# Designing a minibinder against an Idiomarina histidine phosphatase family protein

How can a small protein grip a surface where exposed strands, a helix and a tail mix greasy side chains with hydroxyls and charges? It must cover the nonpolar patches while leaving polar groups with partners or access to water. That is the problem posed by this site on a histidine phosphatase family protein from Idiomarina.

Target sequence, possibly one domain of the protein: MALADTYTLYFTRHMEKADDKTDPELSLVGKQRAQVLAQVLKNSNIEAIFSTQFKRTQQTAESLANYLGLPVENYPSKDFKGIMTSIKGLKKNALIVGHSNTVSELIKAAGGTAKALEEDEYGDLFQVVVSDDSVVTNRLYIPVVQ

Starting binder, 72 residues: QLLIEYFEEYVFYDDETGAKTTISINLIFFDGGRIIIILRIETEFPNGKINKQEIVLESRDSDLKLLLKKKQ

Here is the predicted structure of the unmutated complex.
Amino acid sequence: MALADTYTLYFTRHMEKADDKTDPELSLVGKQRAQVLAQVLKNSNIEAIFSTQFKRTQQTAESLANYLGLPVENYPSKDFKGIMTSIKGLKKNALIVGHSNTVSELIKAAGGTAKALEEDEYGDLFQVVVSDDSVVTNRLYIPVVQ
Amino acid sequence: QLLIEYFEEYVFYDDETGAKTTISINLIFFDGGRIIIILRIETEFPNGKINKQEIVLESRDSDLKLLLKKKQ
Repeated sequence: MALADTYTLYFTRHMEKADDKTDPELSLVGKQRAQVLAQVLKNSNIEAIFSTQFKRTQQTAESLANYLGLPVENYPSKDFKGIMTSIKGLKKNALIVGHSNTVSELIKAAGGTAKALEEDEYGDLFQVVVSDDSVVTNRLYIPVVQ
Repeated sequence: QLLIEYFEEYVFYDDETGAKTTISINLIFFDGGRIIIILRIETEFPNGKINKQEIVLESRDSDLKLLLKKKQ
């Protein structure tokens, strides 16, 4: 029997980008992986979705957001402590999409543990389970079907 | 119609919190090549609180890789 005061935050870096231009969109592979992300989380009772303002992070969240009928809430690329305080205050299951250099910092700000991601590392999905002051971090992988 | 079902279970303990995470993986094969993958993740904290999450993937081919990846 689950008590009502646990919740889960999911963190992922944006999926593969198409190029190195300013504000690139997702590549074909990145779009495919974002669709698998939506399938992974569609039954996880996600009630809030957060992303930075870039095309690649927005597109990473888009399939899940459309499926659930939820907006993607923008958050700034700084003040991770303030952002996590606000998100944790909701006590809701949420997806947070970030960048290789920010995902580990966001997880740490939430009370979890994570190593920094490498620039070419895609597909990690971090599940941060919160119960009062206790936090457990699990690392999952989102595959792409070839 | 269900043809074959496989089940695996993994248990992890968090040294800092004492929490126990159980990950169970259920692979279900149906005639016609449909595959359902059910991943259940249960975290039990020492204070008795339990969080349960379920991930369900459906595939019509055998190329889908497992979702679980554990790194230090």

All structures and binding outcomes here are computed by a model, and none was measured in a laboratory. Each step alters the template, meaning the best design so far. Changes are always in the binder, and target residues are identified as such.

1. What happens with Phe45 to Trp in strand 3 and Asn51 to Tyr in strand 4? Predicted affinity falls, and the template stays. Phe45 lies against target Val129, Ser131, Ser134 and Val136, while Asn51 hydrogen-bonds to target Thr6 and Thr8. The variant cannot be placed reliably. Either larger side chain might crowd the site, and tyrosine may be unable to reproduce the small amide's bonds.

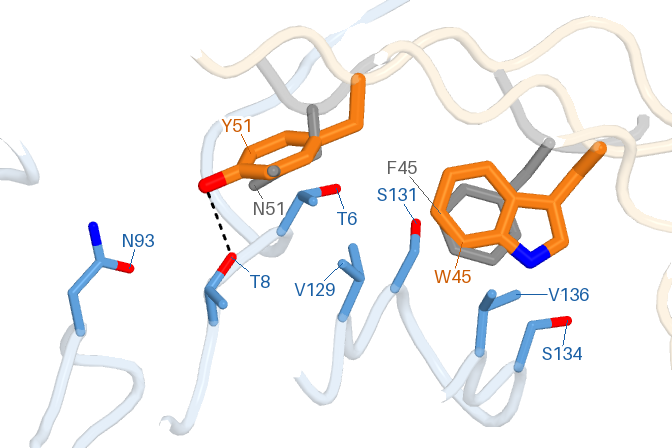
Phe45 to Trp and Asn51 to Tyr near target Thr6, Thr8, Val129 and Val136, with old side chains gray, new ones orange and target residues blue. Throughout, dashed lines are the polar contacts of just the one model drawn; the text goes by what most predictions agree on, which may be fewer bonds.

2. How do Ile55 to Leu in strand 4 and Leu67 to Val in strand 5 fare? The pair scores above the template and replaces it. Leu55 still covers target Val40. Val67 keeps the backbone hydrogen bond to target Tyr141 and leans on that residue instead of target Pro143. Elsewhere, Asn47 gains a hydrogen bond to target Ser131, and Lys49 loses a salt bridge to target Asp5. Reshaping the nonpolar side chains may improve the fit, though neither change is isolated.

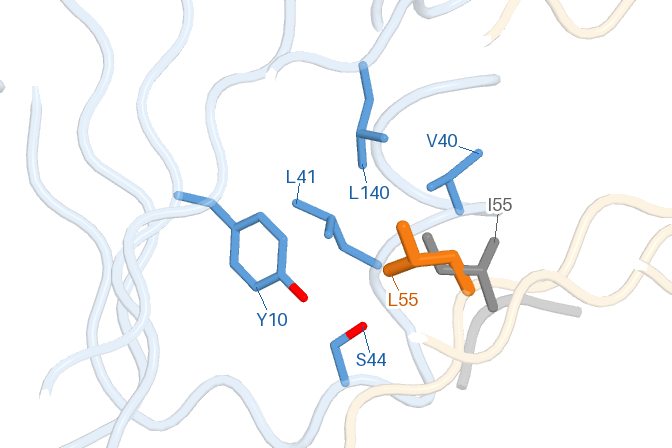
Ile55 to Leu beside target Tyr10, Val40 and Leu140.

3. What follows from Thr17 to Ser in a loop and Glu58 to Pro in strand 4? They are predicted to be tolerated, without gain, and are not kept. Ser17 only brushes target Ser134, where threonine rested. Proline trades a backbone hydrogen bond to target Gln39 for nonpolar contact with target Val36 and Val145, so gains and losses may cancel.

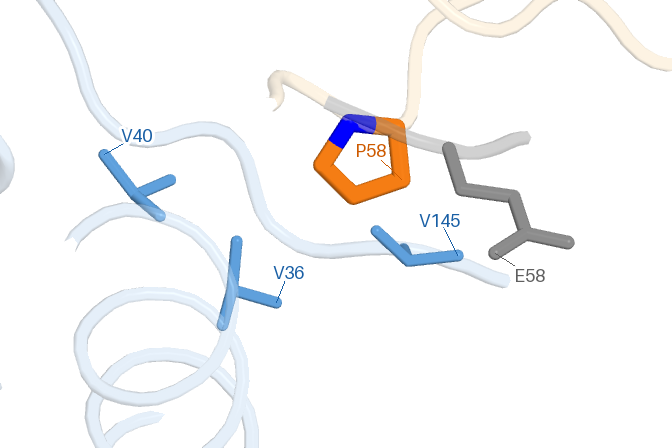
Glu58 to Pro near target Val36, Val40 and Val145, with the old binder laid onto the new pose.

4. What about Thr17 to Tyr, together with Gln53 to Tyr and Glu54 to Leu in strand 4? Predicted affinity falls sharply, and all three are dropped. In the template, Thr17 meets target Ser134, Gln53 hydrogen-bonds to target Tyr10, and Glu54 makes a backbone hydrogen bond with target Ser44. The variant has no dependable placement, so disruption of this polar patch is only a plausible cause.

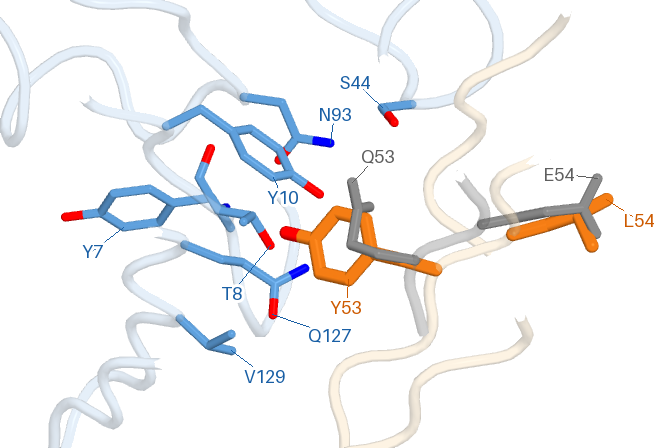
Gln53 to Tyr and Glu54 to Leu near target Thr8, Tyr10 and Ser44, with the variant laid onto the earlier design's pose.

5. How does Thr43 to Val in strand 3 do alongside the loop changes Glu16 to Lys and Lys71 to Asn? Predicted affinity rises, and all three enter the template. Val43 touches target Val129 and Val136 as threonine did, but a methyl in place of a hydroxyl should suit those greasy neighbors. Position 16 makes no lasting contact, and Asn71 now grazes target Arg139. Valine is an appealing explanation, but it is not tested alone.

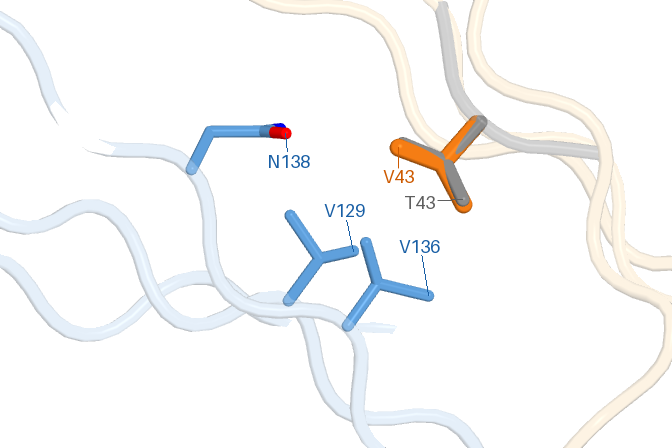
Thr43 to Val beside target Val129, Val136 and Asn138.

6. What does Lys69 to Arg in strand 5 do? It scores level with the template and is not adopted. Contact shifts from target Tyr141 to target Arg139, with a hydrogen bond between the backbones. The positive charge is preserved, and the exchange appears roughly even.

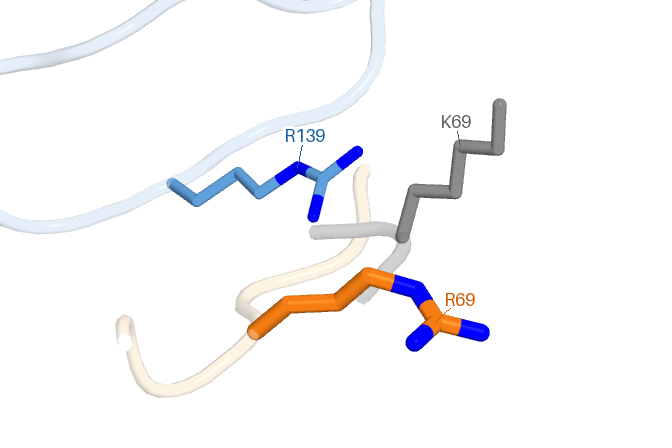
Lys69 to Arg beside target Arg139, with the old binder laid onto the new pose.

7. What comes of Phe45 to Leu with the loop changes Asp61 to Glu and Lys65 to Leu? The set is predicted to be severely damaging and is discarded. Leu45 only skims the patch around target Val129 and Val136 that phenylalanine covered. Glu61 and Leu65 make glancing contact with the target's tail, and Lys49 loses its salt bridge to target Asp132. Any of the three changes could contribute.

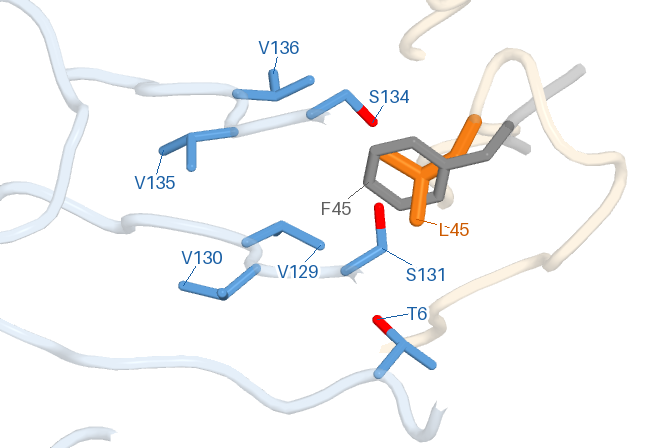
Phe45 to Leu among target Thr6, Val129, Ser131, Ser134 and Val136.

8. And Phe45 to Leu by itself? It scores below the template, so phenylalanine stays. Leucine loses target Val129 and scarcely reaches the rest of the patch, suggesting that a broad, flat ring fits better than a branched chain. The steeper fall in step 7 implies that the loop changes added harm there.

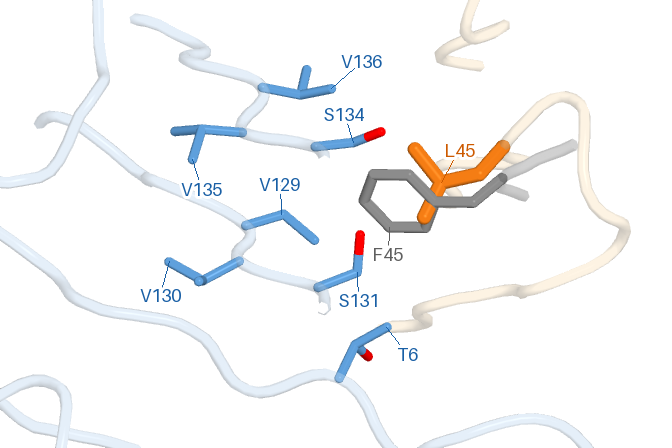
Phe45 to Leu near target Val129, Ser131, Ser134 and Val136.

9. What is the effect of Lys70 to Asp in the terminal loop? Predicted affinity holds steady, and the template is unchanged. Lysine sits near the like charge of target Arg139. Aspartate removes that pairing but finds no stable partner, perhaps because exposed charges here are screened by water.

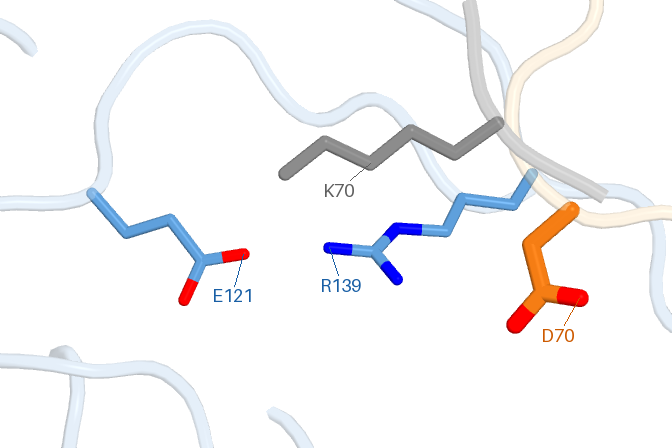
Lys70 to Asp near target Glu121 and Arg139.

10. How does the design respond to Leu55 to Lys, Leu68 to Ile in strand 5 and Gln72 to Glu at the chain's end? Predicted affinity falls, and none is kept. Lys55 retains target Val40 and adds hydrogen bonds to target Tyr10 and Ser44, but these may not repay the cost of partly burying a charge. Ile68, like leucine, only brushes target Arg139 and Leu140, and Glu72 grazes target Lys115. Leu57 also loses target Val145.

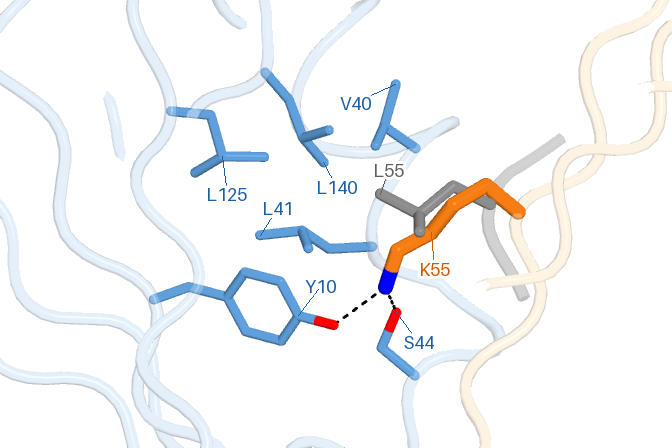
Leu55 to Lys among target Tyr10, Val40, Ser44 and Leu140.

11. What happens with Lys49 to Ala in strand 4? It is predicted to be advantageous and joins the template. Lysine touched target Asp5 and formed a salt bridge with target Asp132, whereas alanine rests on target Ala4. Nearby Asn47 now hydrogen-bonds to target Ser131 and Asp132. Removing the long, flexible side chain may let that loop settle, outweighing the lost charge pair.

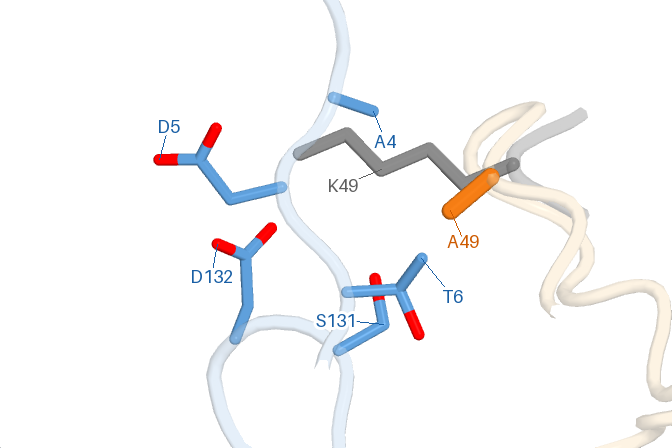
Lys49 to Ala near target Ala4, Asp5, Ser131 and Asp132.

12. Where do Leu3 to Gln, Thr21 to Val and Leu57 to Phe, in strands 1, 2 and 4, leave the design? It scores about the same, so the template stands. Position 3 has no lasting contact, and position 21 stays at the fringe of target Val136 and Asn138. Phe57 keeps target Val40 and Pro143 but loses target Val145, so its extra bulk brings no evident benefit.

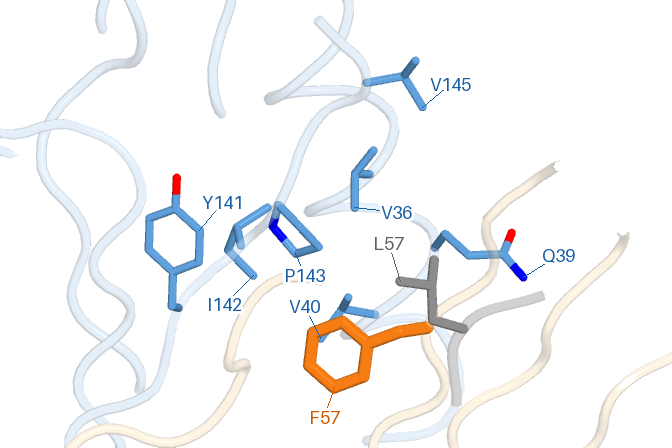
Leu57 to Phe beside target Val40, Pro143 and Val145.

13. What results from Leu55 to Arg with the loop changes Lys65 to Ile and Lys70 to Glu? The variant scores far below the template and is set aside. Leu55 covered target Val40, while the lysines only brushed target Pro143 and Arg139. No trustworthy arrangement emerges for the new complex. As in step 10, a charge at position 55 is suspect, though other changes accompany it.

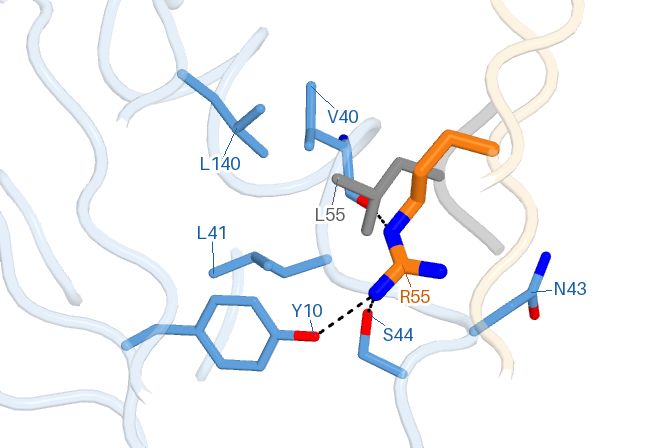
Leu55 to Arg near target Tyr10, Val40, Ser44 and Leu140.

14. How does Arg60 to Pro, in a loop, turn out? Predicted affinity falls steeply, and arginine is retained. Neither residue makes a steady contact with the target, so contacts do not explain this. Proline's restricted backbone might distort the loop between strands 4 and 5.

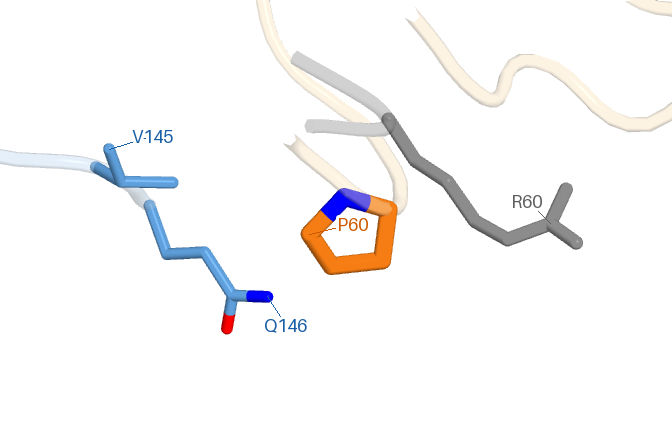
Arg60 to Pro near target Val145 and Gln146.

15. What about Lys69 to Arg combined with the loop changes Leu64 to Ala and Lys70 to Pro? Predicted affinity rises greatly, making this the template. Ala64 keeps target Val145 and adds target Pro143. Arg69 preserves lysine's contacts in this template, including a salt bridge to target Asp124 and backbone pairing with target Arg139. Position 70 goes from grazing target Arg139 to a backbone hydrogen bond with it. Ser59, Leu66 and Leu68 gain contact with target Val145, Val40 and Leu140, respectively, although Ile41 loses the last of these. Proline may brace the strand's end while alanine allows a closer approach, but credit belongs to the set.

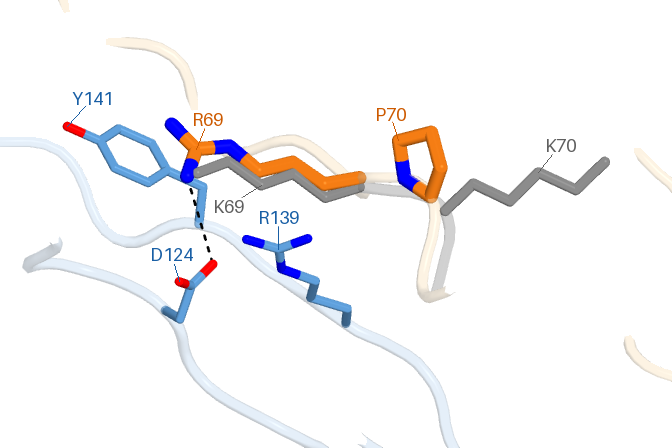
Lys69 to Arg and Lys70 to Pro beside target Asp124, Arg139 and Tyr141.

16. What do Phe7 to Gly in strand 1, Thr17 to Ser and Glu58 to Ala produce? They are predicted to be highly damaging and are dropped. Ser17 loosens against target Ser134, as it did without net harm in step 3. Ala58 loses the backbone hydrogen bond to target Gln39, and packing on target Tyr141, Pro143 and Val145 thins. Position 7 has no steady target contact, but glycine there may weaken the binder's own sheet.

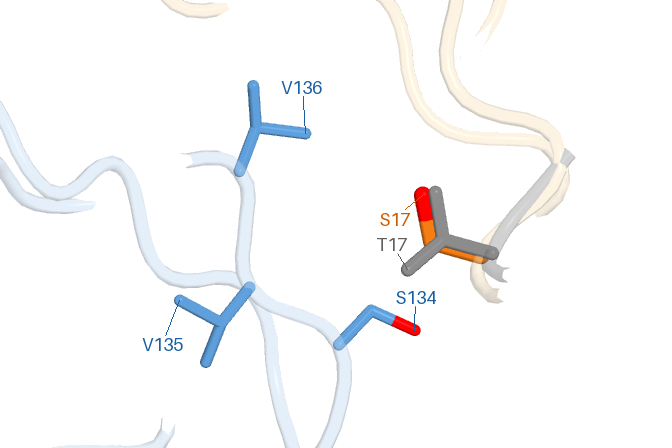
Thr17 to Ser beside target Ser134, Val135 and Val136.

17. What does Tyr13 to Ile in strand 1 bring? It is predicted to be tolerated but offers no gain, and the template stays. Neither side chain engages the target, and both suit a strand. Asn47 picks up contact with target Ala4, to no apparent effect.

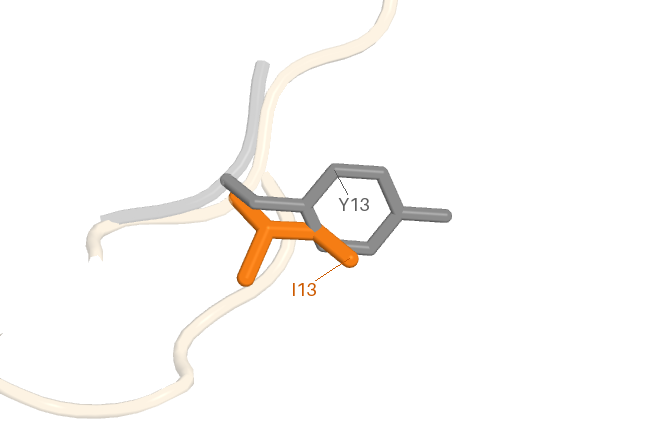
Tyr13 to Ile, with no target residue close enough to be drawn.

The best design is the template from step 15, which scores far above the start and has a confidently predicted interface. It carries Leu55 and Val67 from step 2, Lys16, Val43 and Asn71 from step 5, Ala49 from step 11, and Ala64, Arg69 and Pro70 from step 15.

Final sequence: QLLIEYFEEYVFYDDKTGAKTTISINLIFFDGGRIIIILRIEVEFPNGAINKQELVLESRDSDAKLVLRPNQ

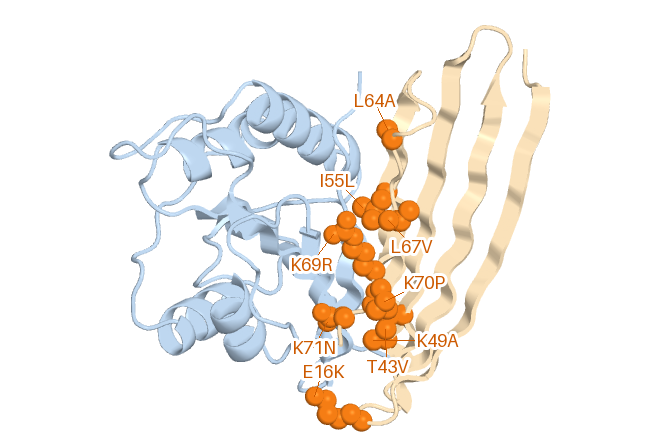
The whole final complex, with the target pale blue, the binder pale orange and side chains that differ from the start as orange spheres.

The predictions favor a binder that covers two nonpolar patches: Val43 and Phe45 over target Val129 and Val136, and Leu55, Leu66 and Leu68 around target Val40 and Leu140. Leu57 and Ala64 extend that cover to target Pro143 and Val145. Amides serve the polar edges, with Asn47 at target Ser131 and Asp132, Asn51 at target Thr6 and Thr8, and Gln53 at target Tyr10. Val67 and Arg69 pair backbones with target Tyr141 and Arg139, followed by Pro70, while the positive charge at 69 meets target Asp124.

Single changes support phenylalanine over leucine at binder position 45, alanine over lysine at 49, and avoiding proline at 60. Less certainly, because the changes came in groups, the predictions disfavor a positive charge at 55, tryptophan at 45, tyrosine at 51 or 53, and glycine at 7.